# Fitting a minibinder to a four-helix bundle

A phenylalanine sits on one helix of the PA2169 family four-helix-bundle protein from Brevundimonas, offering a broad, greasy ring to a partner. That protein was the target here, and the starting design, a 64-residue minibinder, gathered side chains from both of its helices around the ring.

Target sequence: MSANSHDIKVLNSLIEDLIDCADGYRGASDQTNDPRYSQWFERRAAERLDIAEALKQEVRDRGGTPEDNGSILAKASRAFNGFTQAVLGSQKSVFEMVQNAEAKLKGQFENARNDQKLSATTRETIRRGLDQIIAAESDLAALSDYLDPHDQSADPHAPN

Starting binder: MKVKFTDEETDELEEAYNGAKAYLDRKAAEFGPDSEADYRNIELPKQKIVLDEAKRQRAERRAQ

Computed backbone of the complex, before any changes:
């Protein structure tokens, strides 16, 4: 008996978003030659998947089947990934990539938190995930300041 | 030309683009026009540029 079908639908949409965000961090890690950035991005990807596991558990508790894959959007992004850099000649900065991914994820969690049709337990689970997303915003800002006040111009392999 | 696309790669990119666009249309219908708007407004146009270049190269090969 699925009295919770709306909650499951919303939770699974957010799980998709979390998996897509983790794929975004892994894509950023693959584009980076500096192991400091690569390891940082992999850690963030793992943290997003940890949030997804909490939401998956809420789906299971409600008798649903949790989303286990990212959206077709993540598949399309992977297919285009190397070609986008080659064709466009210039790539968006690593910080722009992760900022956009985090902003999207935050907005989706805020919309879901404000969904008055959700049960109290589901809204609490979403709120906890949102708190972790917000905490990552401050870490990203600190990383940007640490690496280069001039932003992406600090290529570690740039010629003199 | 700095990157060359094979016919296979072009076919794969076209299917990925069409799949992404169809998914975005479905999400907008299910959850409203703001669902996945950042992907639609930022990533999908970049993918379209890449796909158009791949298709342009295919047209050049066929014209030869």
């Amino acid at each position: 008996m699925s009295a919770n079908s709306h909650d499951i639908k919303v939770l699974n949409s957010l799980i998709e978003d979390l998996i897509d965000c983790a794929d975004g961090y892994r894509g950023a890690s693959d584009q980076t030659n500096d192991p400091r950035y690569s390891q940082w991005f992999e850690r963030r990807a793992a943290e997003r998947l940890d949030i997804a596991e909490a939401l998956k558990q809420e789906v299971r508790d409600r008798g649903g089947t949790p989303e286990d894959n990212g959206s077709i959007l993540a598949k399309a992004s992977r297919a285009f990934n190397g070609f986008t850099q080659a064709v466009l000649g210039s790539q968006k900065s690593v910080f722009e990539m992760v900022q956009n991914a985090e902003a999207k994820l935050k907005g989706q969690f805020e919309n879901a938190r404000n969904d008055q049709k959700l049960s109290a337990t589901t809204r609490e689970t979403i709120r906890r995930g949102l708190d972790q997303i917000i905490a990552a915003e401050s870490d990203l800002a600190a990383l940007s300041d640490y690496l280069d006040p001039h932003d992406q111009s600090a290529d570690p392999h740039a010629p003199n | 030309m700095k990157v060359k696309f094979t016919d296979e790669e072009t076919d794969e990119l076209e299917e990925a683009y069409n799949g992404a666009k169809a998914y975005l249309d479905r999400k907008a219908a299910e959850f409203g026009p703001d669902s996945e708007a950042d992907y639609r407004n930022i990533e999908l146009p970049k993918q379209k540029i890449v796909l158009d270049e791949a298709k342009r190269q295919r047209a050049e090969r066929r014209a030869q």

All structures and binding changes below were computed by a structure prediction model, not measured.

The ring belonged to target Phe80, which formed a hydrophobic patch with Phe83 and Val87. Farther along, binder Tyr23, Leu24 and Tyr39 surrounded target Leu73, near a group of acidic target residues. Each mutant was compared with the parent sequence, meaning the best design up to that point.

## 1. E36F

Set against the parent sequence, E36F was predicted to bind less well. In the loop between the binder's helices, Glu36 had sat near the like charge of target Asp17 but made a salt bridge with target Lys104. Phenylalanine kept only the contact with target Leu73, so it may have surrendered the bridge for nothing in return.

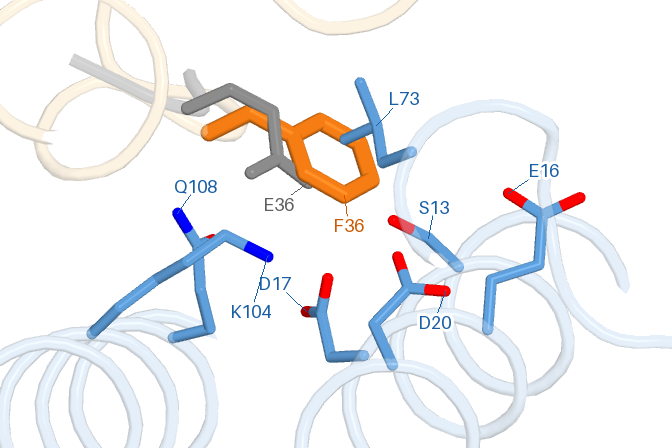
E36F near target Asp17, Leu73 and Lys104, with the old side chain gray, the new one orange and target residues blue. Here and below, any dashes link polar atoms that lie close in one sampled model; the text goes by what most predictions agree on, which may be fewer bonds.

## 2. V3K

The prediction for V3K was a neutral change, and it was not kept. In the binder's opening loop, lysine lay against target Phe83 and Ala86 just as valine had. Its long hydrocarbon stem could plausibly stand in for a small hydrophobic side chain.

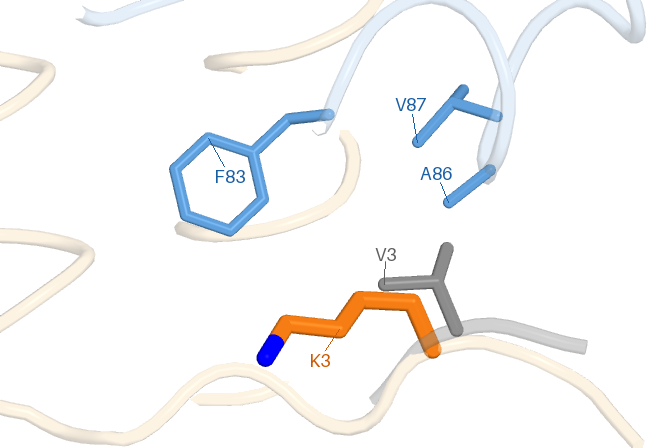
V3K beside target Phe83, Ala86 and Val87.

## 3. L13I/A20Y

Taken together, L13I/A20Y appeared to strongly disfavor modelled binding. On the binder's first helix, Leu13 had nestled against target Ala79, Phe80 and Phe83, while Ala20 grazed target Ile72, Leu73 and Ala76. The mutant could not be placed reliably. Tyrosine may have crowded a narrow gap, or isoleucine's branching may have spoiled the fit.

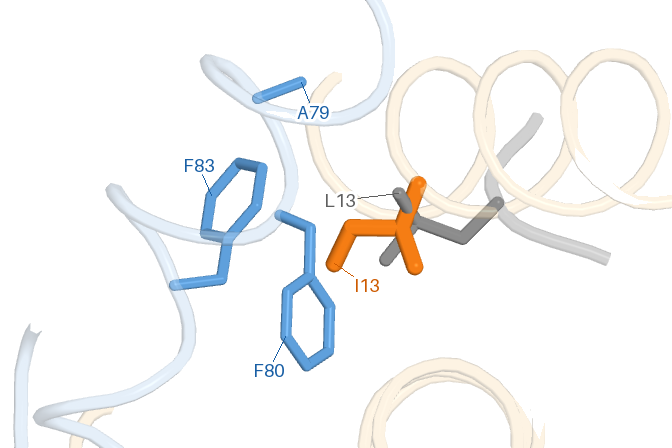
L13I with target Ala79, Phe80 and Phe83.

## 4. F31Y/E36Y

With F31Y/E36Y, binding was expected to be compromised. Binder Phe31, at the end of the first helix, had rested on target Lys9, and binder Glu36 had paired with target Lys104. No trustworthy complex emerged, although removing that charge pairing again offered a possible explanation.

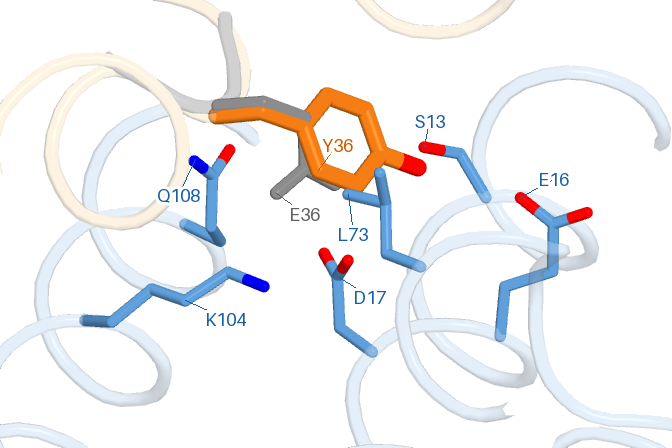
E36Y laid onto the earlier design's pose, near target Asp17, Leu73 and Lys104.

## 5. F31H/E53K

Modelling F31H/E53K suggested poorer binding. Histidine put a smaller, more polar ring where binder Phe31 had met target Lys9. Lysine reversed the charge of Glu53, on the binder's second helix, which had lacked a consistent partner. The mutant's placement was uncertain, leaving the cause unresolved.

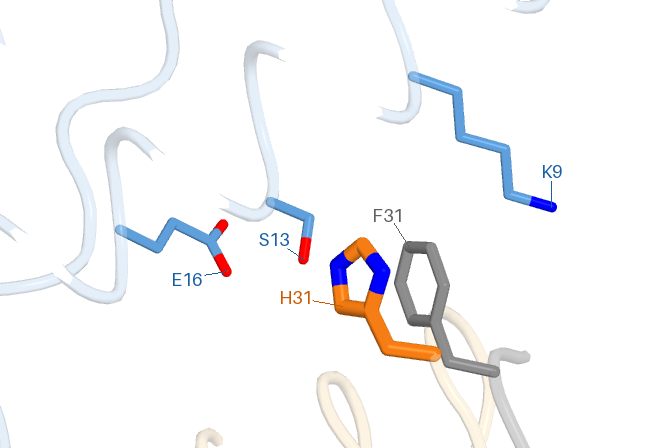
F31H near target Lys9, Ser13 and Glu16.

## 6. E30Y/Y39I

The E30Y/Y39I mutant fell below the parent sequence in predicted binding. On the binder's first helix, Glu30 had only brushed target Lys9, whereas tyrosine packed against target His6 and Lys9 and hydrogen-bonded to the histidine.

On the second helix, binder Ile39 still touched target Leu73 but lacked Tyr39's hydrogen bonds to that residue's backbone and to target Ser77. Binder Glu36 also slipped off Leu73. These losses may have outweighed the new contacts.

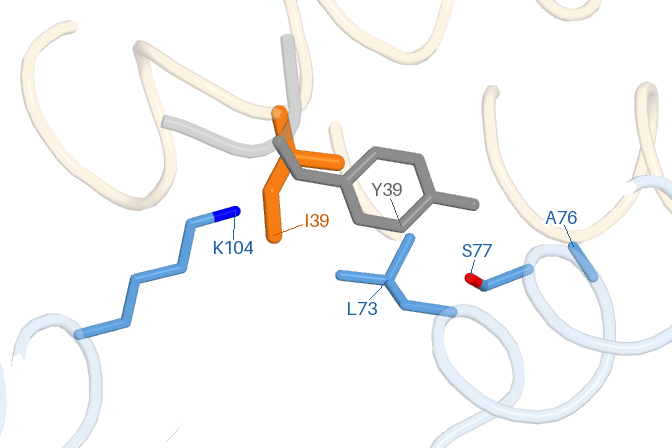
Y39I beside target Leu73, Ala76 and Ser77.

## 7. E9D

The computed verdict on E9D was an improvement. Aspartate kept the negative charge at this first-helix position while shortening the side chain by one carbon. Both versions touched target Phe83, so the contacts did not explain the gain. E9D was carried forward into the parent sequence.

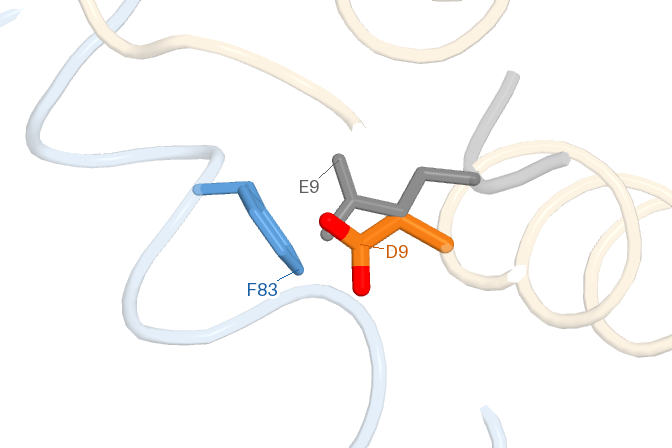
E9D next to target Phe83.

## 8. F5S/L13Y

As a pair, F5S/L13Y weighed heavily against predicted binding. Phe5, in the binder's opening loop, had covered target Phe83 and Val87, next to the patch held by binder Leu13. No dependable arrangement was found. Serine probably removed useful hydrophobic surface, and tyrosine may have been too bulky for leucine's place.

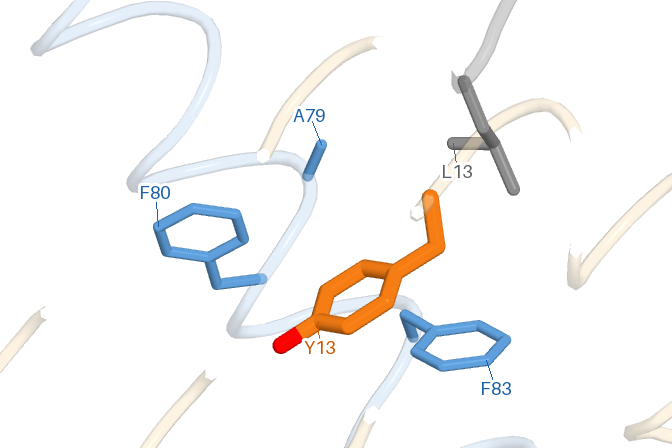
L13Y with target Ala79, Phe80 and Phe83.

## 9. Y39V/V50S

Making Y39V/V50S was expected to compromise binding severely. Both positions lay on the binder's second helix, where Val50 had contacted target Phe80, Phe83, Thr84 and Val87. Serine seemed a poor match for that largely oily surface, and valine could not reproduce binder Tyr39's side-chain hydrogen bonds. Either could have mattered, and there was no convincing complex to inspect.

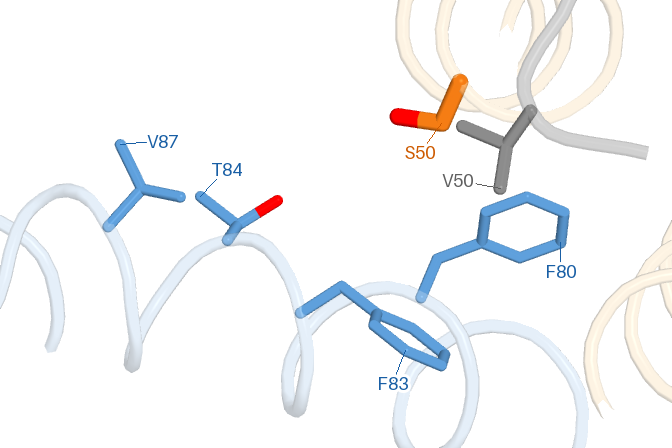
V50S among target Phe80, Phe83, Thr84 and Val87.

## 10. D9E/L13Q

The calculation for D9E/L13Q suggested far poorer binding. This mutant undid the earlier gain beside target Phe83 and replaced binder Leu13 with a polar amide. It could not be positioned with confidence. Glutamine probably suited target Ala79, Phe80 and Phe83 badly, since their side chains offered no ordinary hydrogen-bond partners, but its effect was not isolated.

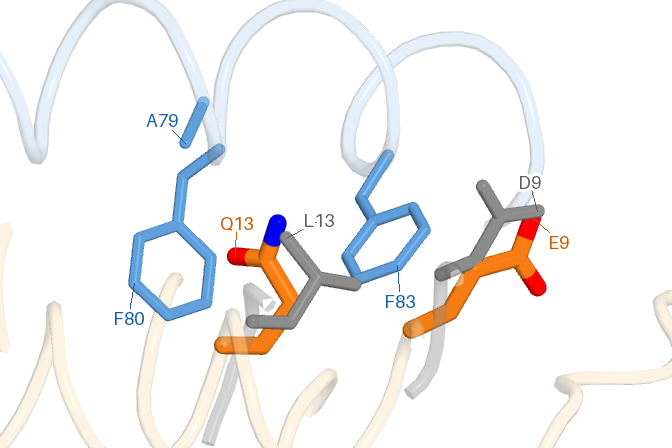
D9E/L13Q near target Ala79, Phe80 and Phe83.

## 11. Y23F/F31W

Compared with the parent sequence, Y23F/F31W had inferior predicted binding. On the binder's first helix, Phe23 preserved the packing against target Glu16, Ser71, Ile72 and Leu73 but lacked the hydroxyl that had bonded to Glu16. Binder Trp31 kept target Lys9 and lost Ser13.

Elsewhere, binder Met1 reached target Val87 and binder Ile49 left target Leu88. The missing hydrogen bond was thus only one candidate cause.

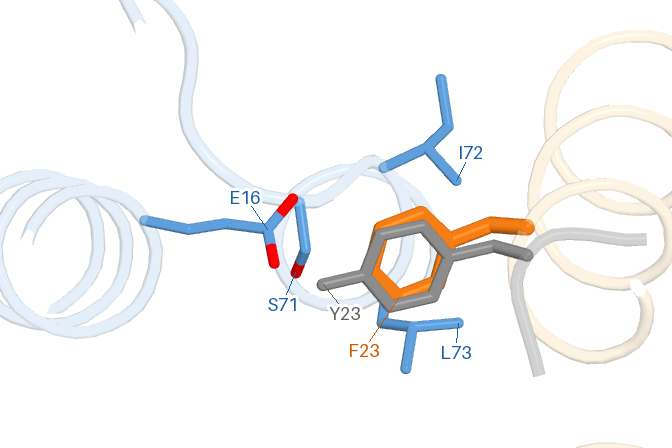
Y23F beside target Glu16, Ser71, Ile72 and Leu73.

## 12. E36F/D38N

E36F/D38N came out as a predicted improvement and became the parent sequence. Binder Phe36 gave up glutamate's bridge to target Lys104 and its repulsion with Asp17, but this time spread across target Glu16, Ile19, Asp20 and Asn69 as well as Leu73. Early in the binder's second helix, Asp38 had had no steady partner, whereas Asn38 formed backbone-mediated hydrogen bonds with target Asp20.

The surroundings shifted too. Binder Lys27 gained a salt bridge with target Glu67, and binder Ser35 replaced Tyr23 in hydrogen-bonding to target Glu16. Binder Tyr23 traded target Ser71 for Asn69, while binder Asp9 left target Phe83.

Removing both negative charges may have let the binder settle against this acidic surface. E36F alone had hurt in the starting design, so its effect apparently depended on context. D38N was never tested separately.

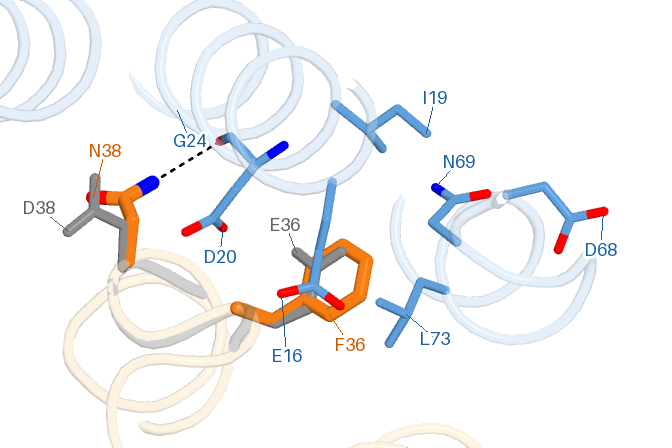
E36F/D38N near target Glu16, Ile19, Asp20 and Leu73, with the old binder laid onto the new pose.

## 13. A16G/A20P

In combination, A16G/A20P appeared to sharply disfavor computed binding. Binder Ala16 had rested on target Ala76, with binder Ala20 skimming the surface a turn away. No reliable binding mode remained. Glycine loosens helices and proline interrupts their backbone hydrogen bonds, so the first helix itself may have suffered.

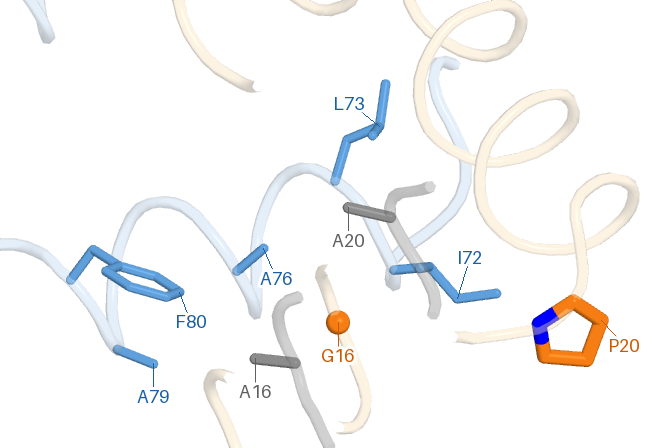
A16G/A20P laid onto the earlier design's pose, near target Ile72, Leu73 and Ala76.

## 14. G19N/Y39H

G19N/Y39H was expected to leave binding about the same and was not adopted. Position 19, on the binder's first helix, only grazed target Ile72 as either residue. Binder His39 retained the backbone hydrogen bond to target Asp20 and the packing on Leu73, but exchanged tyrosine's hydrogen bonds to target Leu73 and Ser77 for one to Asp23. A ring capable of hydrogen bonding may have sufficed here.

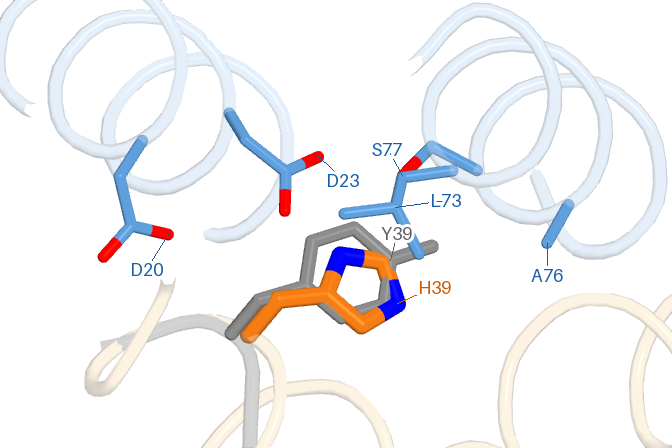
Y39H with target Asp20, Asp23, Leu73 and Ser77.

## 15. F5W/K46A

Modelling F5W/K46A pointed to weaker binding. Binder Trp5 held target Phe83 but lost Val87. On the second helix, binder Ala46 touched target Thr84, Val87 and Leu88 but lacked lysine's hydrogen bond to target Gln31.

Binder Ile42, Ile49 and Val50 gained contacts nearby, while binder Val3, Leu13 and Tyr23 lost target Ala86, Phe83 and Asn69, respectively. The new packing apparently did not repay the losses.

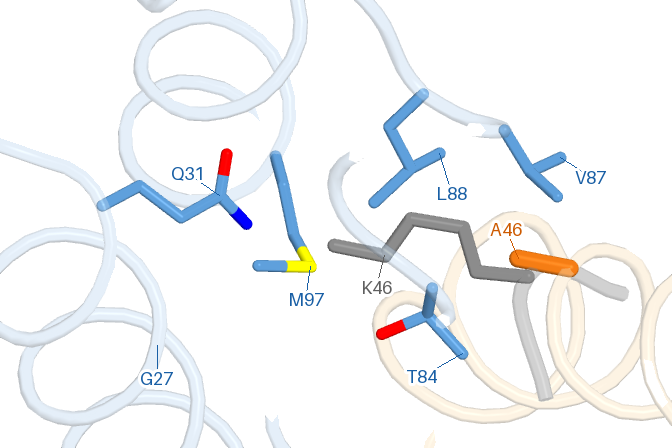
K46A near target Gln31, Thr84, Val87 and Leu88.

## 16. Y17W/L24Q

Y17W/L24Q was predicted to bind far less well than the parent sequence. On the binder's first helix, Tyr17 had leaned on target Phe80 and Leu24 on target Leu73. The mutant gave no credible complex. Extra bulk at one hydrophobic contact, added polarity at the other, or both could have been responsible.

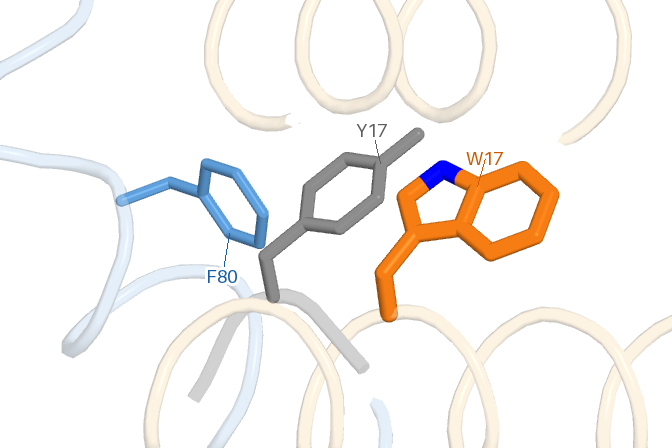
Y17W beside target Phe80.

## 17. F31Y

The computed result for F31Y was neutral, and the parent sequence stood. Binder Phe31 no longer had a lasting contact with the target, and tyrosine made none either, which probably explained the tolerance. Because the interface had shifted, this did not establish its role in F31Y/E36Y.

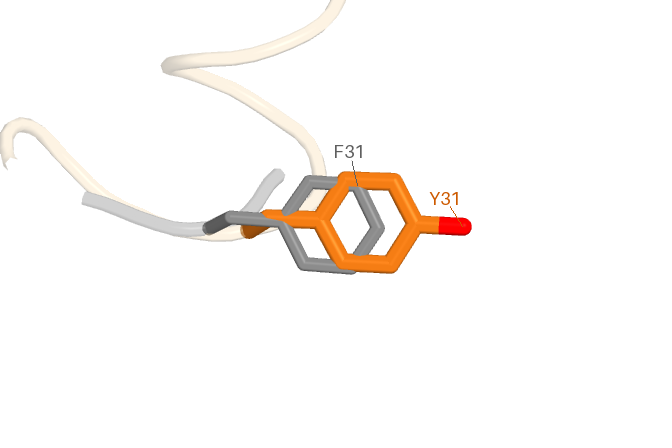
F31Y, with no target residue close enough to draw.

## 18. E43R/K46Q

Taken together, E43R/K46Q appeared to favor predicted binding, and both mutations were kept. On the binder's second helix, Glu43 had hardly reached target Asp23, Gly24 and Gly27. Arginine formed a salt bridge with Asp23, packed against Gly27 and hydrogen-bonded to target Ser77. Binder Gln46 preserved lysine's hydrogen bond to target Gln31 and contact with Leu88.

Binder Tyr39 lost its bond to target Ser77, binder Asn38 its bond to the backbone of target Asp20, and binder Tyr23 its contact with target Asn69. Placing a positive charge opposite Asp23 plausibly helped, though neither mutation was tested alone.

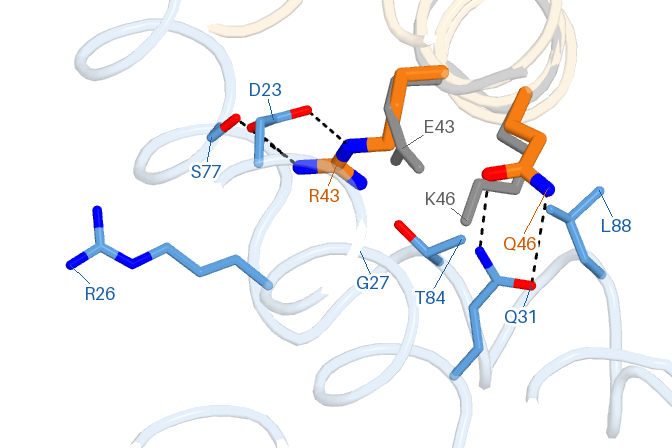
E43R/K46Q with target Asp23, Gly27, Gln31, Ser77 and Leu88.

## What this target wants from a binder

The best design carried E9D/E36F/D38N/E43R/K46Q. It had a confidently modelled interface and was predicted to bind far better than the start.

Final binder: MKVKFTDEDTDELEEAYNGAKAYLDRKAAEFGPDSFANYRNIRLPQQKIVLDEAKRQRAERRAQ

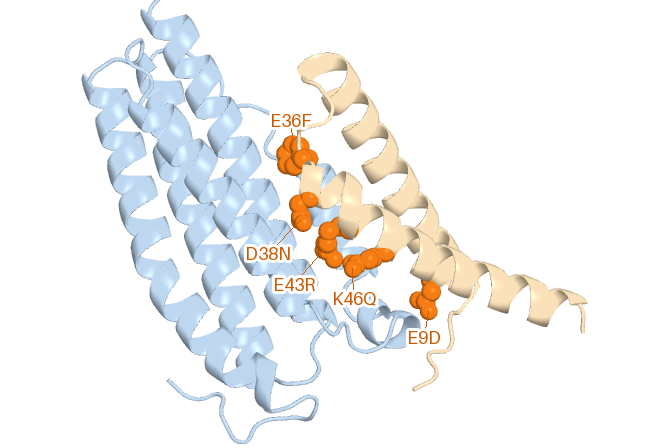
The final complex, with the target pale blue, the binder pale orange and side chains that differ from the start as orange spheres.

The predictions favored hydrophobic cover for target Phe80, Phe83 and Val87, supplied by binder Phe5, Leu13, Tyr17 and Val50. Around target Leu73, they favored binder Tyr23, Leu24 and a hydrogen-bonding ring at position 39, with small, helix-friendly alanines at binder positions 16 and 20. Most of this evidence came from paired mutations, so individual preferences remained inferences.

Along the target's acidic stretch, the favored binder combined Phe36 with neutral Asn38 near target Asp20. It set Lys27 against target Glu16 and Glu67, Arg43 against target Asp23, and a hydrogen-bonding side chain at position 46 against target Gln31. Aspartate was preferred at binder position 9 for unclear reasons, while positions 3, 19 and eventually 31 tolerated some change.

The predictions argued against polar replacements in the hydrophobic contacts, larger rings where the fit was already close, helix-breaking residues, and giving up a salt bridge or hydrogen bond with nothing to replace it.